# Editing an antibody against a bacterial sorting domain

The target is a bacterial T9SS type A sorting domain-containing protein, possibly just one domain of it. The site spans strands and neighboring loops, mixing exposed backbone with polar and hydrophobic side chains.

Target sequence: MKRLESYHLSQNYPNPFNPCTEISYHLPKPSFVTLKVYDVLGREMMTLVNEKKPAGTYKINLNALGLESGIYFYQLKTEDFTEKKKMILLK

Starting antibody Fv: VH: EVQLVESGGGLVQPGGSLRLSCAASGFNFKEYIMHWVRQAPGKGLEWVASIAPYRQKAYYADSVKGRFTISADTSKNTAYLQMNSLRAEDTAVYYCARTPPTPGLDYWGQGTLVTVSS VL: DIQMTQSPSSLSASVGDRVTITCRASQSILHFLAWYQQKPGKAPKLLIYSADERESGVPSRFSGSRSGTDFTLTISSLQPEDFATYYCQQSYGYSLTFGQGTKVEIK

In silico complex, binder last:
């Protein structure tokens, strides 16, 4: 299996989702990672990752039982990388 | 330290009612989904109900719909299971458990026994 | 509802054996599968979440894997303390469903 040489945040799958989706990301080096979910107004809804992680590819299962249908954003943030993607919850 | 403590189990006659409590501590209660899972004597695990406390969104197994109500009081960090119209097949140890935003029932209480018998 | 078919229902094995327990989901559940260990008179304990992620404090001899809708728990070298009943559980969607359990007995 080949290692990615750069940070990567995948589009969640499935999308739209109801109520479960998976998010993948890749760290080319050890990083302190935050992965958070926001609504369209930028309000923080939940934190999926908030810790130091070694280099590698990671899979996060998101269960949105506590959220309402709508558009949300998830953001991966490290010291060297920030990326945000949109996801659509259809209950 | 995360703790979940069930209470309220006991002996009750068929058709009766009982209310279980699950007192939670050591974590931000609003951020977790709370669950009741039961286990009849000598049998496997059976999911009963779940609640997302922030939105008060509740979900039930078909076997208990219309008879059981799960609720949560975020000011007391406590989930409840109101059990009405109890039947012999509801006899079980009732566990409460939580799910973080990433799945898995990572903490369970010790369970409380409910016996439905004449 | 999503059905979880777990096999075998029981097995006997010796200390040091490799033990494999399987679950099959009736539909795709992605990686929304967990494994639990339960000893008599105790609450279940989470071993594996997200199909293949070991919970903190779980010995490395426990591992999980997924192939489509087939999921496997493996104990690479069975220890005396591994005598227990094991359950798989799906958490895809609005309901939770457990497999019927596998009782592991050590000879």
């Amino acid at each position: 299996m080949k290692r990615l040489e750069s940070y990567h945040l995948s589009q969640n799958y499935p999308n739209p989702f109801n109520p479960c989706t998976e998010i993948s990301y890749h760290l080319p080096k050890p990083s302190f990672v935050t992965l958070k979910v926001y609504d369209v107004l930028g309000r923080e809804m939940m934190t999926l990752v908030n810790e130091k992680k070694p280099a590698g590819t990671y899979k996060i299962n998101l269960n949105a039982l506590g959220l309402e249908s709508g558009i949300y954003f998830y953001q991966l943030k490290t010291e060297d990388f920030t990326e945000k993607k949109k996801m659509i919850l259809l209950k | 330290e995360v703790q979940l403590v069930e209470s309220g189990g006991g002996l009750v006659q068929p058709g009766g009612s009982l209310r279980l409590s699950c007192a939670a501590s050591g974590f931000n209660f609003k951020e977790y989904i709370m669950h009741w899972v039961r286990q009849a004597p000598g049998k496997g695990l059976e999911w009963v109900a779940s609640i997302a406390p922030y939105r008060q969104k509740a979900y039930y197994a078909d076997s208990v719909k219309g008879r059981f109500t799960i609720s949560a009081d975020t000011s007391k960090n406590t989930a409840y299971l109101q059990m009405n119209s109890l039947r012999a097949e509801d006899t079980a140890v009732y566990y409460c458990a939580r799910t973080p935003p990433t799945p898995g029932l990572d903490y369970w209480g010790q369970g409380t026994l409910v016996t439905v018998s004449s | 509802d999503i059905q979880m078919t777990q096999s075998p229902s029981s097995l006997s094995a010796s200390v040091g054996d490799r033990v494999t327990i399987t679950c099959r989901a009736s539909q795709s559940i992605l990686h929304f599968l967990a494994w639990y260990q339960q000893k008599p008179g105790k609450a279940p304990k989470l071993l594996i979440y997200s199909a293949d992620e070991r919970e903190s404090g779980v010995p490395s001899r426990f591992s999980g894997s997924r192939s489509g809708t087939d999921f496997t728990l493996t104990i690479s070298s069975l220890q005396p303390e591994d005598f227990a009943t094991y359950y798989c559980q799906q958490s895809y969607g609005y309901s939770l469903t457990f497999g019927q359990g596998t009782k592991v007995e050590i000879k």

Numbering is sequential along each chain. Antibody residues are labelled heavy or light, and all others belong to the target. Each trial edits the best design so far, called the incumbent. All structures and binding outcomes are computed, not measured.

## Trial 1

Q: Heavy Arg55 grazes Met45, Gly66 and Glu68, heavy Pro103 rests on Asn61, and light Tyr92 on Cys20. Where does heavy Arg55→Asn/heavy Pro103→Gln/light Tyr92→Phe stand against the start?

A: Ahead in predicted binding, so it becomes the incumbent. Heavy Asn55 skims Leu65 through Glu68, heavy Gln103 disengages, and light Phe92 keeps Cys20. Heavy Thr102 gains Leu48 packing and light Gly93 a backbone hydrogen bond to Asn63, suggesting the loops settle better.

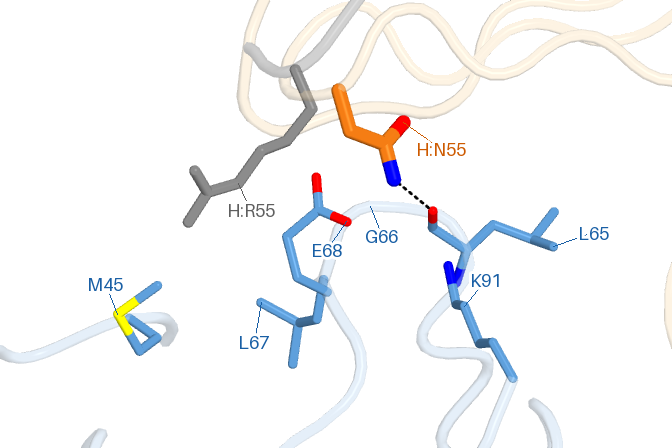
Heavy Arg55→Asn (old side chain gray, new orange) with target Met45, Leu65, Gly66 and Glu68 (blue). Only one of the repeated predictions is pictured each time, with dashes for its possible hydrogen bonds; the description keeps to bonds found in a majority of the models.

## Trial 2

Q: Heavy Tyr54 brushes Met45 and Gly66, light Phe92 covers Cys20, and light Gly93 bonds to Asn63. True or false: heavy Tyr54→Ile/light Phe92→Thr/light Gly93→Ala weakens predicted binding?

A: True, greatly. Heavy Ile54 only grazes Gly66, light Thr92 hardly reaches Cys20, and light Ala93 loses Asn63. Light Leu30 and light His31 also lose contacts with Glu22, so the disturbance may spread between loops.

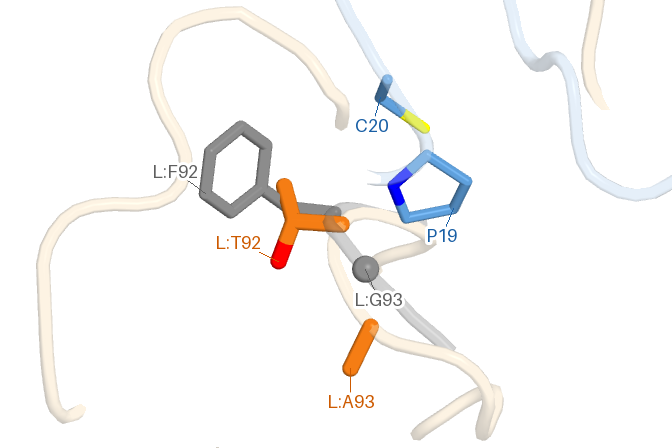
Light Gly93→Ala/light Phe92→Thr with target Pro19 and Cys20.

## Trial 3

Q: Light His31 lies against Glu22 and Lys59, hydrogen-bonds to Glu22, and makes backbone bonds with Glu22 and Asn61. Light Leu96 has no lasting contact. Is light His31→Ser/light Leu96→Trp a stronger binder?

A: Yes, predicted stronger, and both edits carry forward. Light Ser31 keeps the backbone bonds and hydrogen-bonds to Lys59, light Trp96 brushes Asn63 and Leu65, and light Phe32 gains Asn63. A closer fit may outweigh Lys59 losing its backbone bond with light Ser50 and salt bridge with light Asp52.

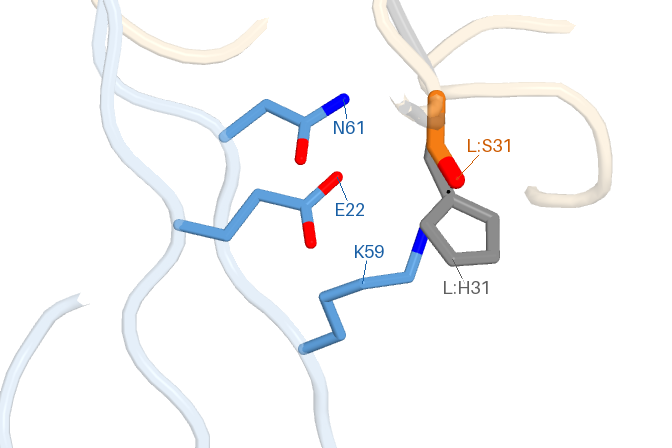
Light His31→Ser with target Glu22, Lys59 and Asn61.

## Trial 4

Q: Heavy Ala52 skims Leu65 and Gly66, heavy Thr102 meets Leu48, Ile60 and Asn61, and light Phe92 covers Cys20. What is predicted for heavy Ala52→Asn/heavy Thr102→Leu/light Phe92→Met?

A: Decline, and a large one. Heavy Asn52 presses on Gly66 and light Met92 retains Cys20. Heavy Leu102 trades Asn61 for Leu62, while heavy Pro101 loses its backbone bond to Asn63, perhaps displaced by its bulkier neighbor.

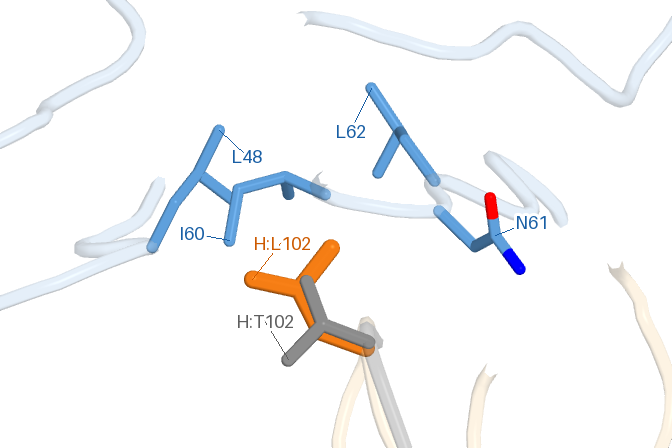
Heavy Thr102→Leu with target Leu48, Ile60, Asn61 and Leu62.

## Trial 5

Q: Light Phe32 spans Cys20, Thr21 and Asn61 through Asn63, and light Gly93 bonds to Asn63. Is light Phe32→Leu/light Gly93→Ser better, worse or the same?

A: Far worse in predicted binding. Light Leu32 reaches only Cys20 and Asn61, light Ser93 loses its bond, and nearby contacts with Glu22 and Lys59 disappear. Leucine probably cannot replace the broad ring, though losing glycine may also matter.

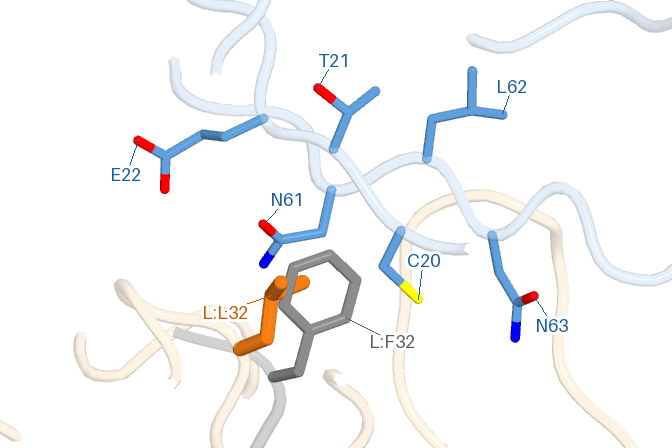
Light Phe32→Leu with target Cys20, Thr21 and Asn61 through Asn63.

## Trial 6

Q: Heavy Ile33 touches Leu65. Light Tyr94 hydrogen-bonds to Asn18 and packs against it, Pro19, Leu65 and Lys91. Would heavy Ile33→Val/light Tyr94→His be a stronger or weaker candidate?

A: Weaker, by prediction. Both new residues keep Leu65, and light His94 keeps Pro19, but its smaller ring seems too short for Asn18 and Lys91.

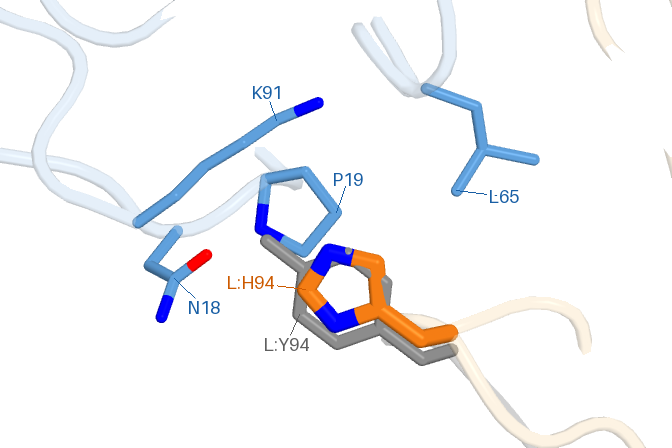
Light Tyr94→His with target Asn18, Pro19, Leu65 and Lys91.

## Trial 7

Q: Light Phe32 bridges the Cys20 and Asn61 strands, while light Glu53 has no stable contact. Where does light Phe32→Lys/light Glu53→Ala stand?

A: Far behind the incumbent in modelled binding. Light Ala53 stays uninvolved, light Lys32 keeps only Cys20 and Asn61, and neighboring hydrogen bonds to Lys59, Asn61 and Asn63 vanish. A flexible, charged chain likely fills the ring's space poorly.

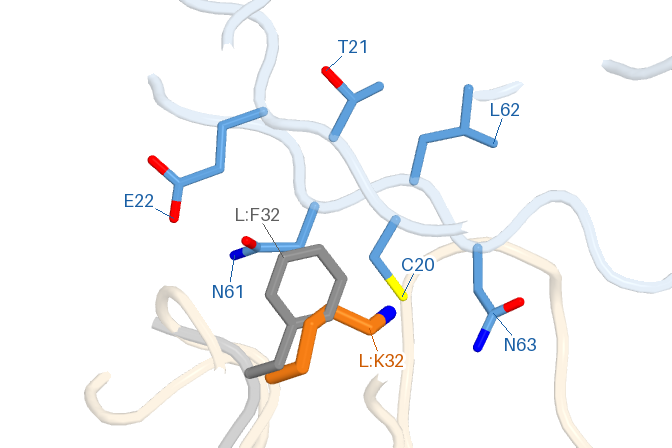
Light Phe32→Lys with target Cys20, Thr21 and Asn61 through Asn63.

## Trial 8

Q: Heavy Tyr54 grazes Met45 and Gly66, heavy Asn55 now hydrogen-bonds to Gly66's backbone, and light Phe92 covers Cys20. True or false: heavy Tyr54→Pro/heavy Asn55→Arg/light Phe92→Tyr weakens predicted binding?

A: False; it is about level, and the incumbent stays. Heavy Pro54 meets Gly66 and Leu67, heavy Arg55 bonds backbone to backbone with Gly66 and touches Glu68, and light Tyr92 keeps Cys20. The gains may be offset as heavy Lys57 nears the like-charged Lys91 and light Phe32 loses Asn63.

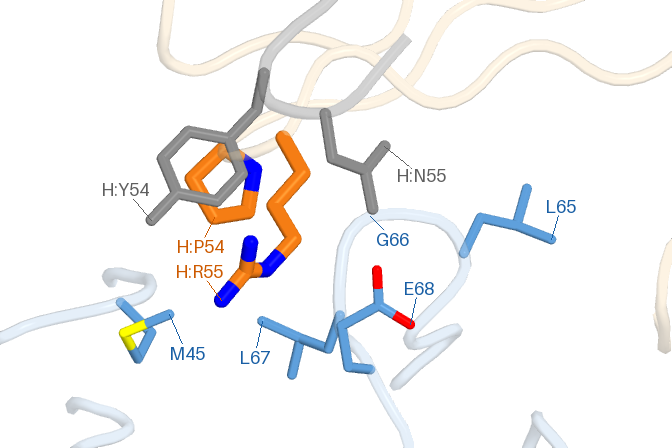
Heavy Asn55→Arg/heavy Tyr54→Pro with target Met45 and Leu65 through Glu68.

## Trial 9

Q: Heavy Pro101 rests on Met46 and bonds to Asn63's backbone. Light Ser31 bonds to Glu22, Lys59 and Asn61. Is heavy Pro101→Phe/light Ser31→His a stronger binder?

A: No, predicted weaker. Light His31 regains its original contacts, and the Lys59 salt bridge returns. Heavy Phe101 keeps Met46 but loses Asn63, suggesting that the restored contacts cannot compensate.

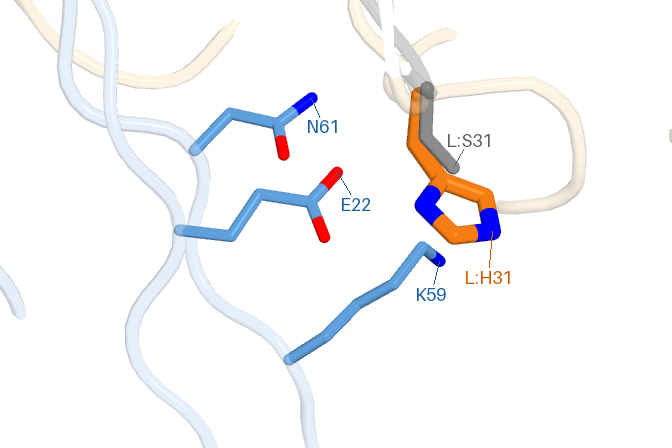
Light Ser31→His with target Glu22, Lys59 and Asn61.

## Trial 10

Q: Heavy Pro101 engages Met46 and Asn63, and light Phe32 spans the Cys20 and Asn61 strands. What is predicted for heavy Pro101→Asp/light Phe32→Tyr?

A: Decline, a steep one. Light Tyr32 retains most packing and adds hydrogen bonds to the Thr21 and Leu62 backbones. However, heavy Asp101 loses Asn63 and light Ser31 loses Lys59. Placing a charge against Met46 may be costly, so tyrosine's own effect is unclear.

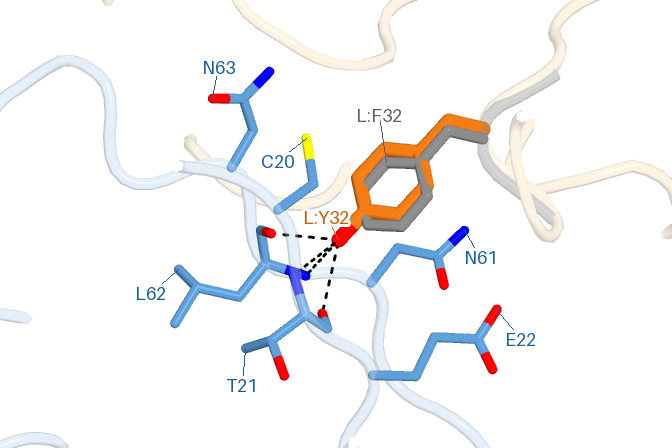
Light Phe32→Tyr with target Cys20, Thr21 and Asn61 through Asn63.

## Trial 11

Q: Heavy Ala52 skims Leu65 and Gly66, light Ser31 bonds to Glu22, Lys59 and Asn61, and light Tyr94 contacts Asn18, Pro19, Leu65 and Lys91. Is heavy Ala52→Phe/light Ser31→Thr/light Tyr94→Ser better, worse or the same?

A: Much worse, as computed. Heavy Phe52 packs against Leu65 and Gly66, and light Thr31 adds hydrogen bonds. Yet light Ser94 keeps only Leu65 and heavy Pro101 leaves Met46. The lost packing probably dominates.

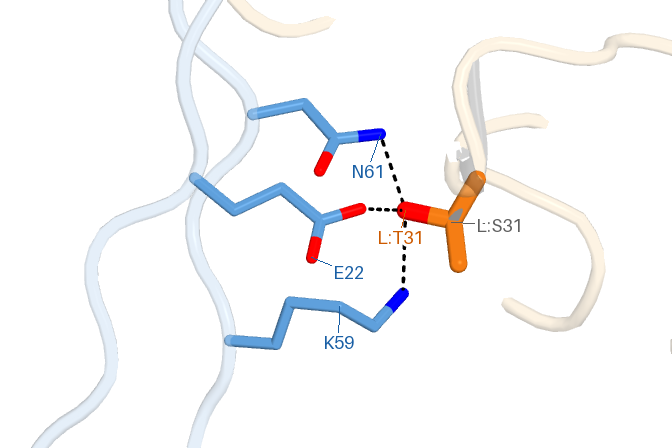
Light Ser31→Thr with target Glu22, Lys59 and Asn61.

## Trial 12

Q: Heavy Lys57 brushes Leu65, heavy Pro101 engages Met46 and Asn63, and light Phe32 bridges the Cys20 and Asn61 strands. Would heavy Lys57→Arg/heavy Pro101→Ile/light Phe32→Leu be stronger or weaker?

A: Far weaker, the prediction suggests. Heavy Arg57 forms a salt bridge with Glu68, but heavy Ile101 loses Asn63 and light Leu32 loses Thr21, Leu62 and Asn63. A peripheral charge pair apparently cannot repay those central losses.

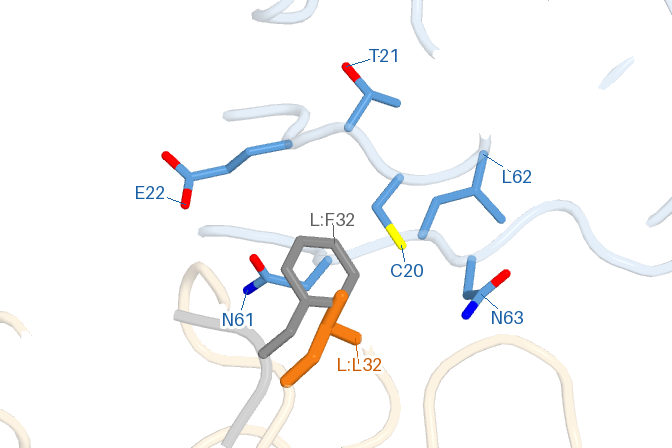
Light Phe32→Leu with target Cys20 through Glu22 and Asn61 through Asn63.

## Trial 13

Q: Heavy Tyr59 hydrogen-bonds to Lys91 and Leu65's backbone, heavy Thr102 meets Leu48, Ile60 and Asn61, and light Phe32 covers the Cys20 and Asn61 strands. Where does heavy Tyr59→Ile/heavy Thr102→Tyr/light Phe32→Gln stand?

A: Far behind in predicted binding. Heavy Ile59 touches Leu65 without those bonds, heavy Tyr102 loses Asn61, and light Gln32 keeps only Cys20 and Asn61. Any of these losses could contribute.

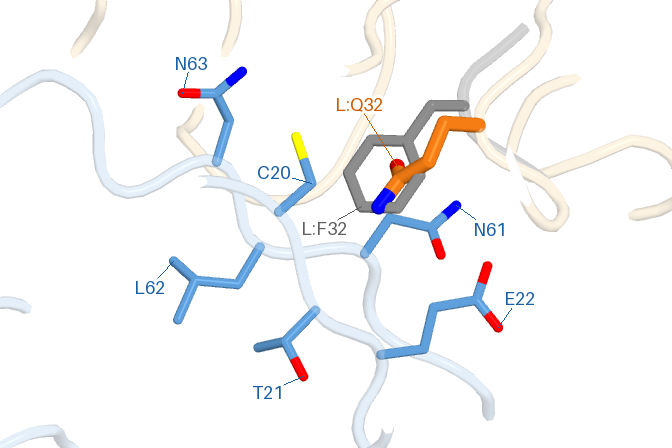
Light Phe32→Gln with target Cys20, Thr21 and Asn61 through Asn63.

## Trial 14

Q: Heavy Thr102 sits against Leu48, Ile60 and Asn61, while light Trp96 grazes Asn63 and Leu65. True or false: heavy Thr102→Leu/light Trp96→Asn weakens predicted binding?

A: True, sharply. Light Asn96 makes no lasting contact and heavy Leu102 loses Asn61. As in trial 4, heavy Pro101 loses its Asn63 bond, supporting the idea that leucine shifts this loop.

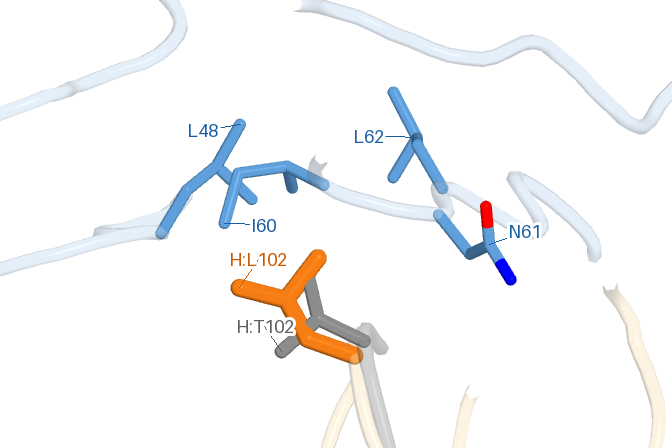
Heavy Thr102→Leu with target Leu48, Ile60, Asn61 and Leu62.

## Trial 15

Q: Heavy Ile33 touches Leu65, light Phe32 spans the Cys20 and Asn61 strands, and light Tyr94 contacts Asn18, Pro19, Leu65 and Lys91. Is heavy Ile33→Leu/light Phe32→Leu/light Tyr94→Val a stronger binder?

A: No, predicted far weaker. The modelled placement is too uncertain to read contacts from, though removing both aromatic rings is a plausible cause.

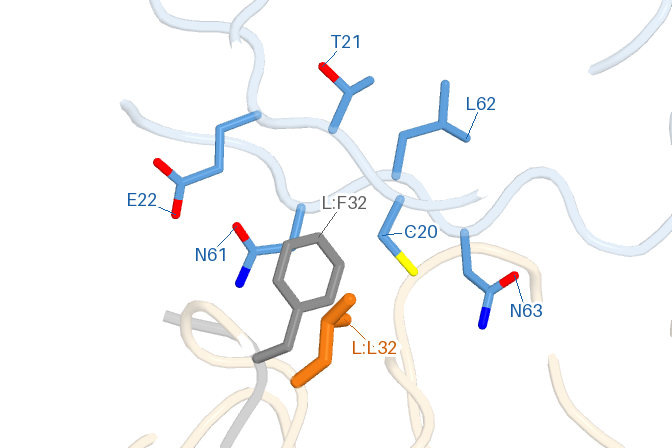
Light Phe32→Leu with target Cys20, Thr21 and Asn61 through Asn63.

## Trial 16

Q: Heavy Ala52 skims Leu65 and Gly66, and heavy Tyr54 brushes Met45 and Gly66. What is predicted for heavy Ala52→Phe/heavy Tyr54→Ile?

A: Decline. Heavy Phe52 presses on Leu65 and Gly66, while heavy Ile54 disengages. Heavy Pro101 loses Met46, as in trial 11, light Phe32 loses Asn63, and light Tyr94 loses Lys91. The added ring may wedge the surfaces apart.

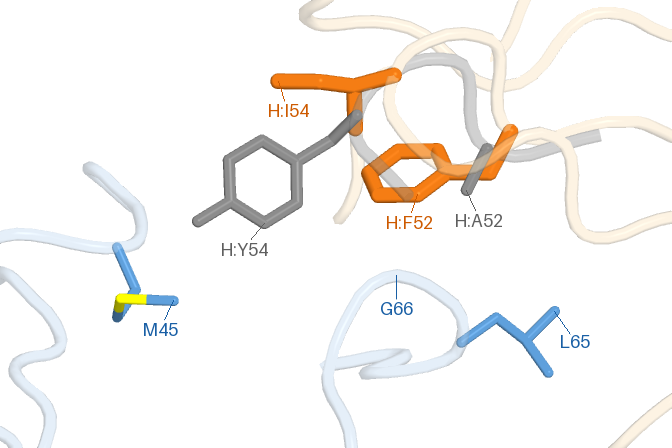
Heavy Ala52→Phe/heavy Tyr54→Ile with target Met45, Leu65 and Gly66.

## What this target wants

The best design comes from trial 3 and is predicted to bind far better than the start, with a confidently modelled interface. It carries heavy Arg55→Asn/heavy Pro103→Gln/light His31→Ser/light Tyr92→Phe/light Leu96→Trp.

Final sequence: VH: EVQLVESGGGLVQPGGSLRLSCAASGFNFKEYIMHWVRQAPGKGLEWVASIAPYNQKAYYADSVKGRFTISADTSKNTAYLQMNSLRAEDTAVYYCARTPPTQGLDYWGQGTLVTVSS VL: DIQMTQSPSSLSASVGDRVTITCRASQSILSFLAWYQQKPGKAPKLLIYSADERESGVPSRFSGSRSGTDFTLTISSLQPEDFATYYCQQSFGYSWTFGQGTKVEIK

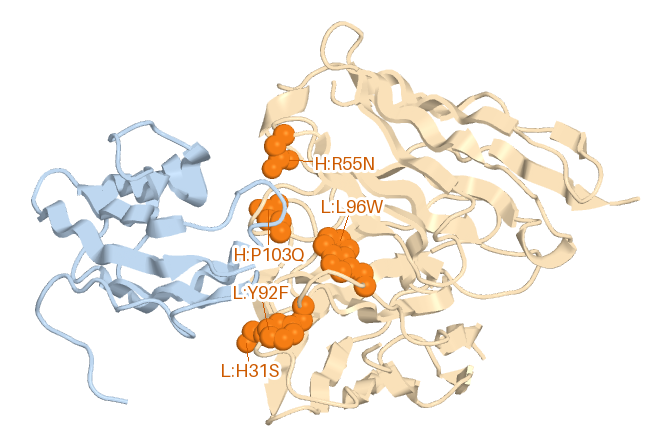
The final complex, with the target pale blue, the binder pale orange and side chains changed from the start as orange spheres.

Because edits always came in groups, individual preferences are inferences. The predictions favor an aromatic light chain surface: light Phe32 across the Cys20 and Asn61 strands, phenylalanine or tyrosine at light 92 on Cys20, and light Tyr94 reaching Asn18, Pro19, Leu65 and Lys91. Beside these rings, small light Ser31 and light Gly93 provide backbone hydrogen bonds.

On the heavy chain, they favor heavy Pro101 on Met46 with its Asn63 backbone bond, compact heavy Thr102 against Leu48, Ile60 and Asn61, and heavy Ile33 and heavy Tyr59 around Leu65. Heavy positions 54 and 55 appear more tolerant.

The predictions argue against removing the light chain's contact rings, replacing heavy Pro101 or light Gly93, or enlarging heavy 52 or 102. Extra hydrogen bonds and salt bridges do not rescue predicted binding once that central fit is disturbed.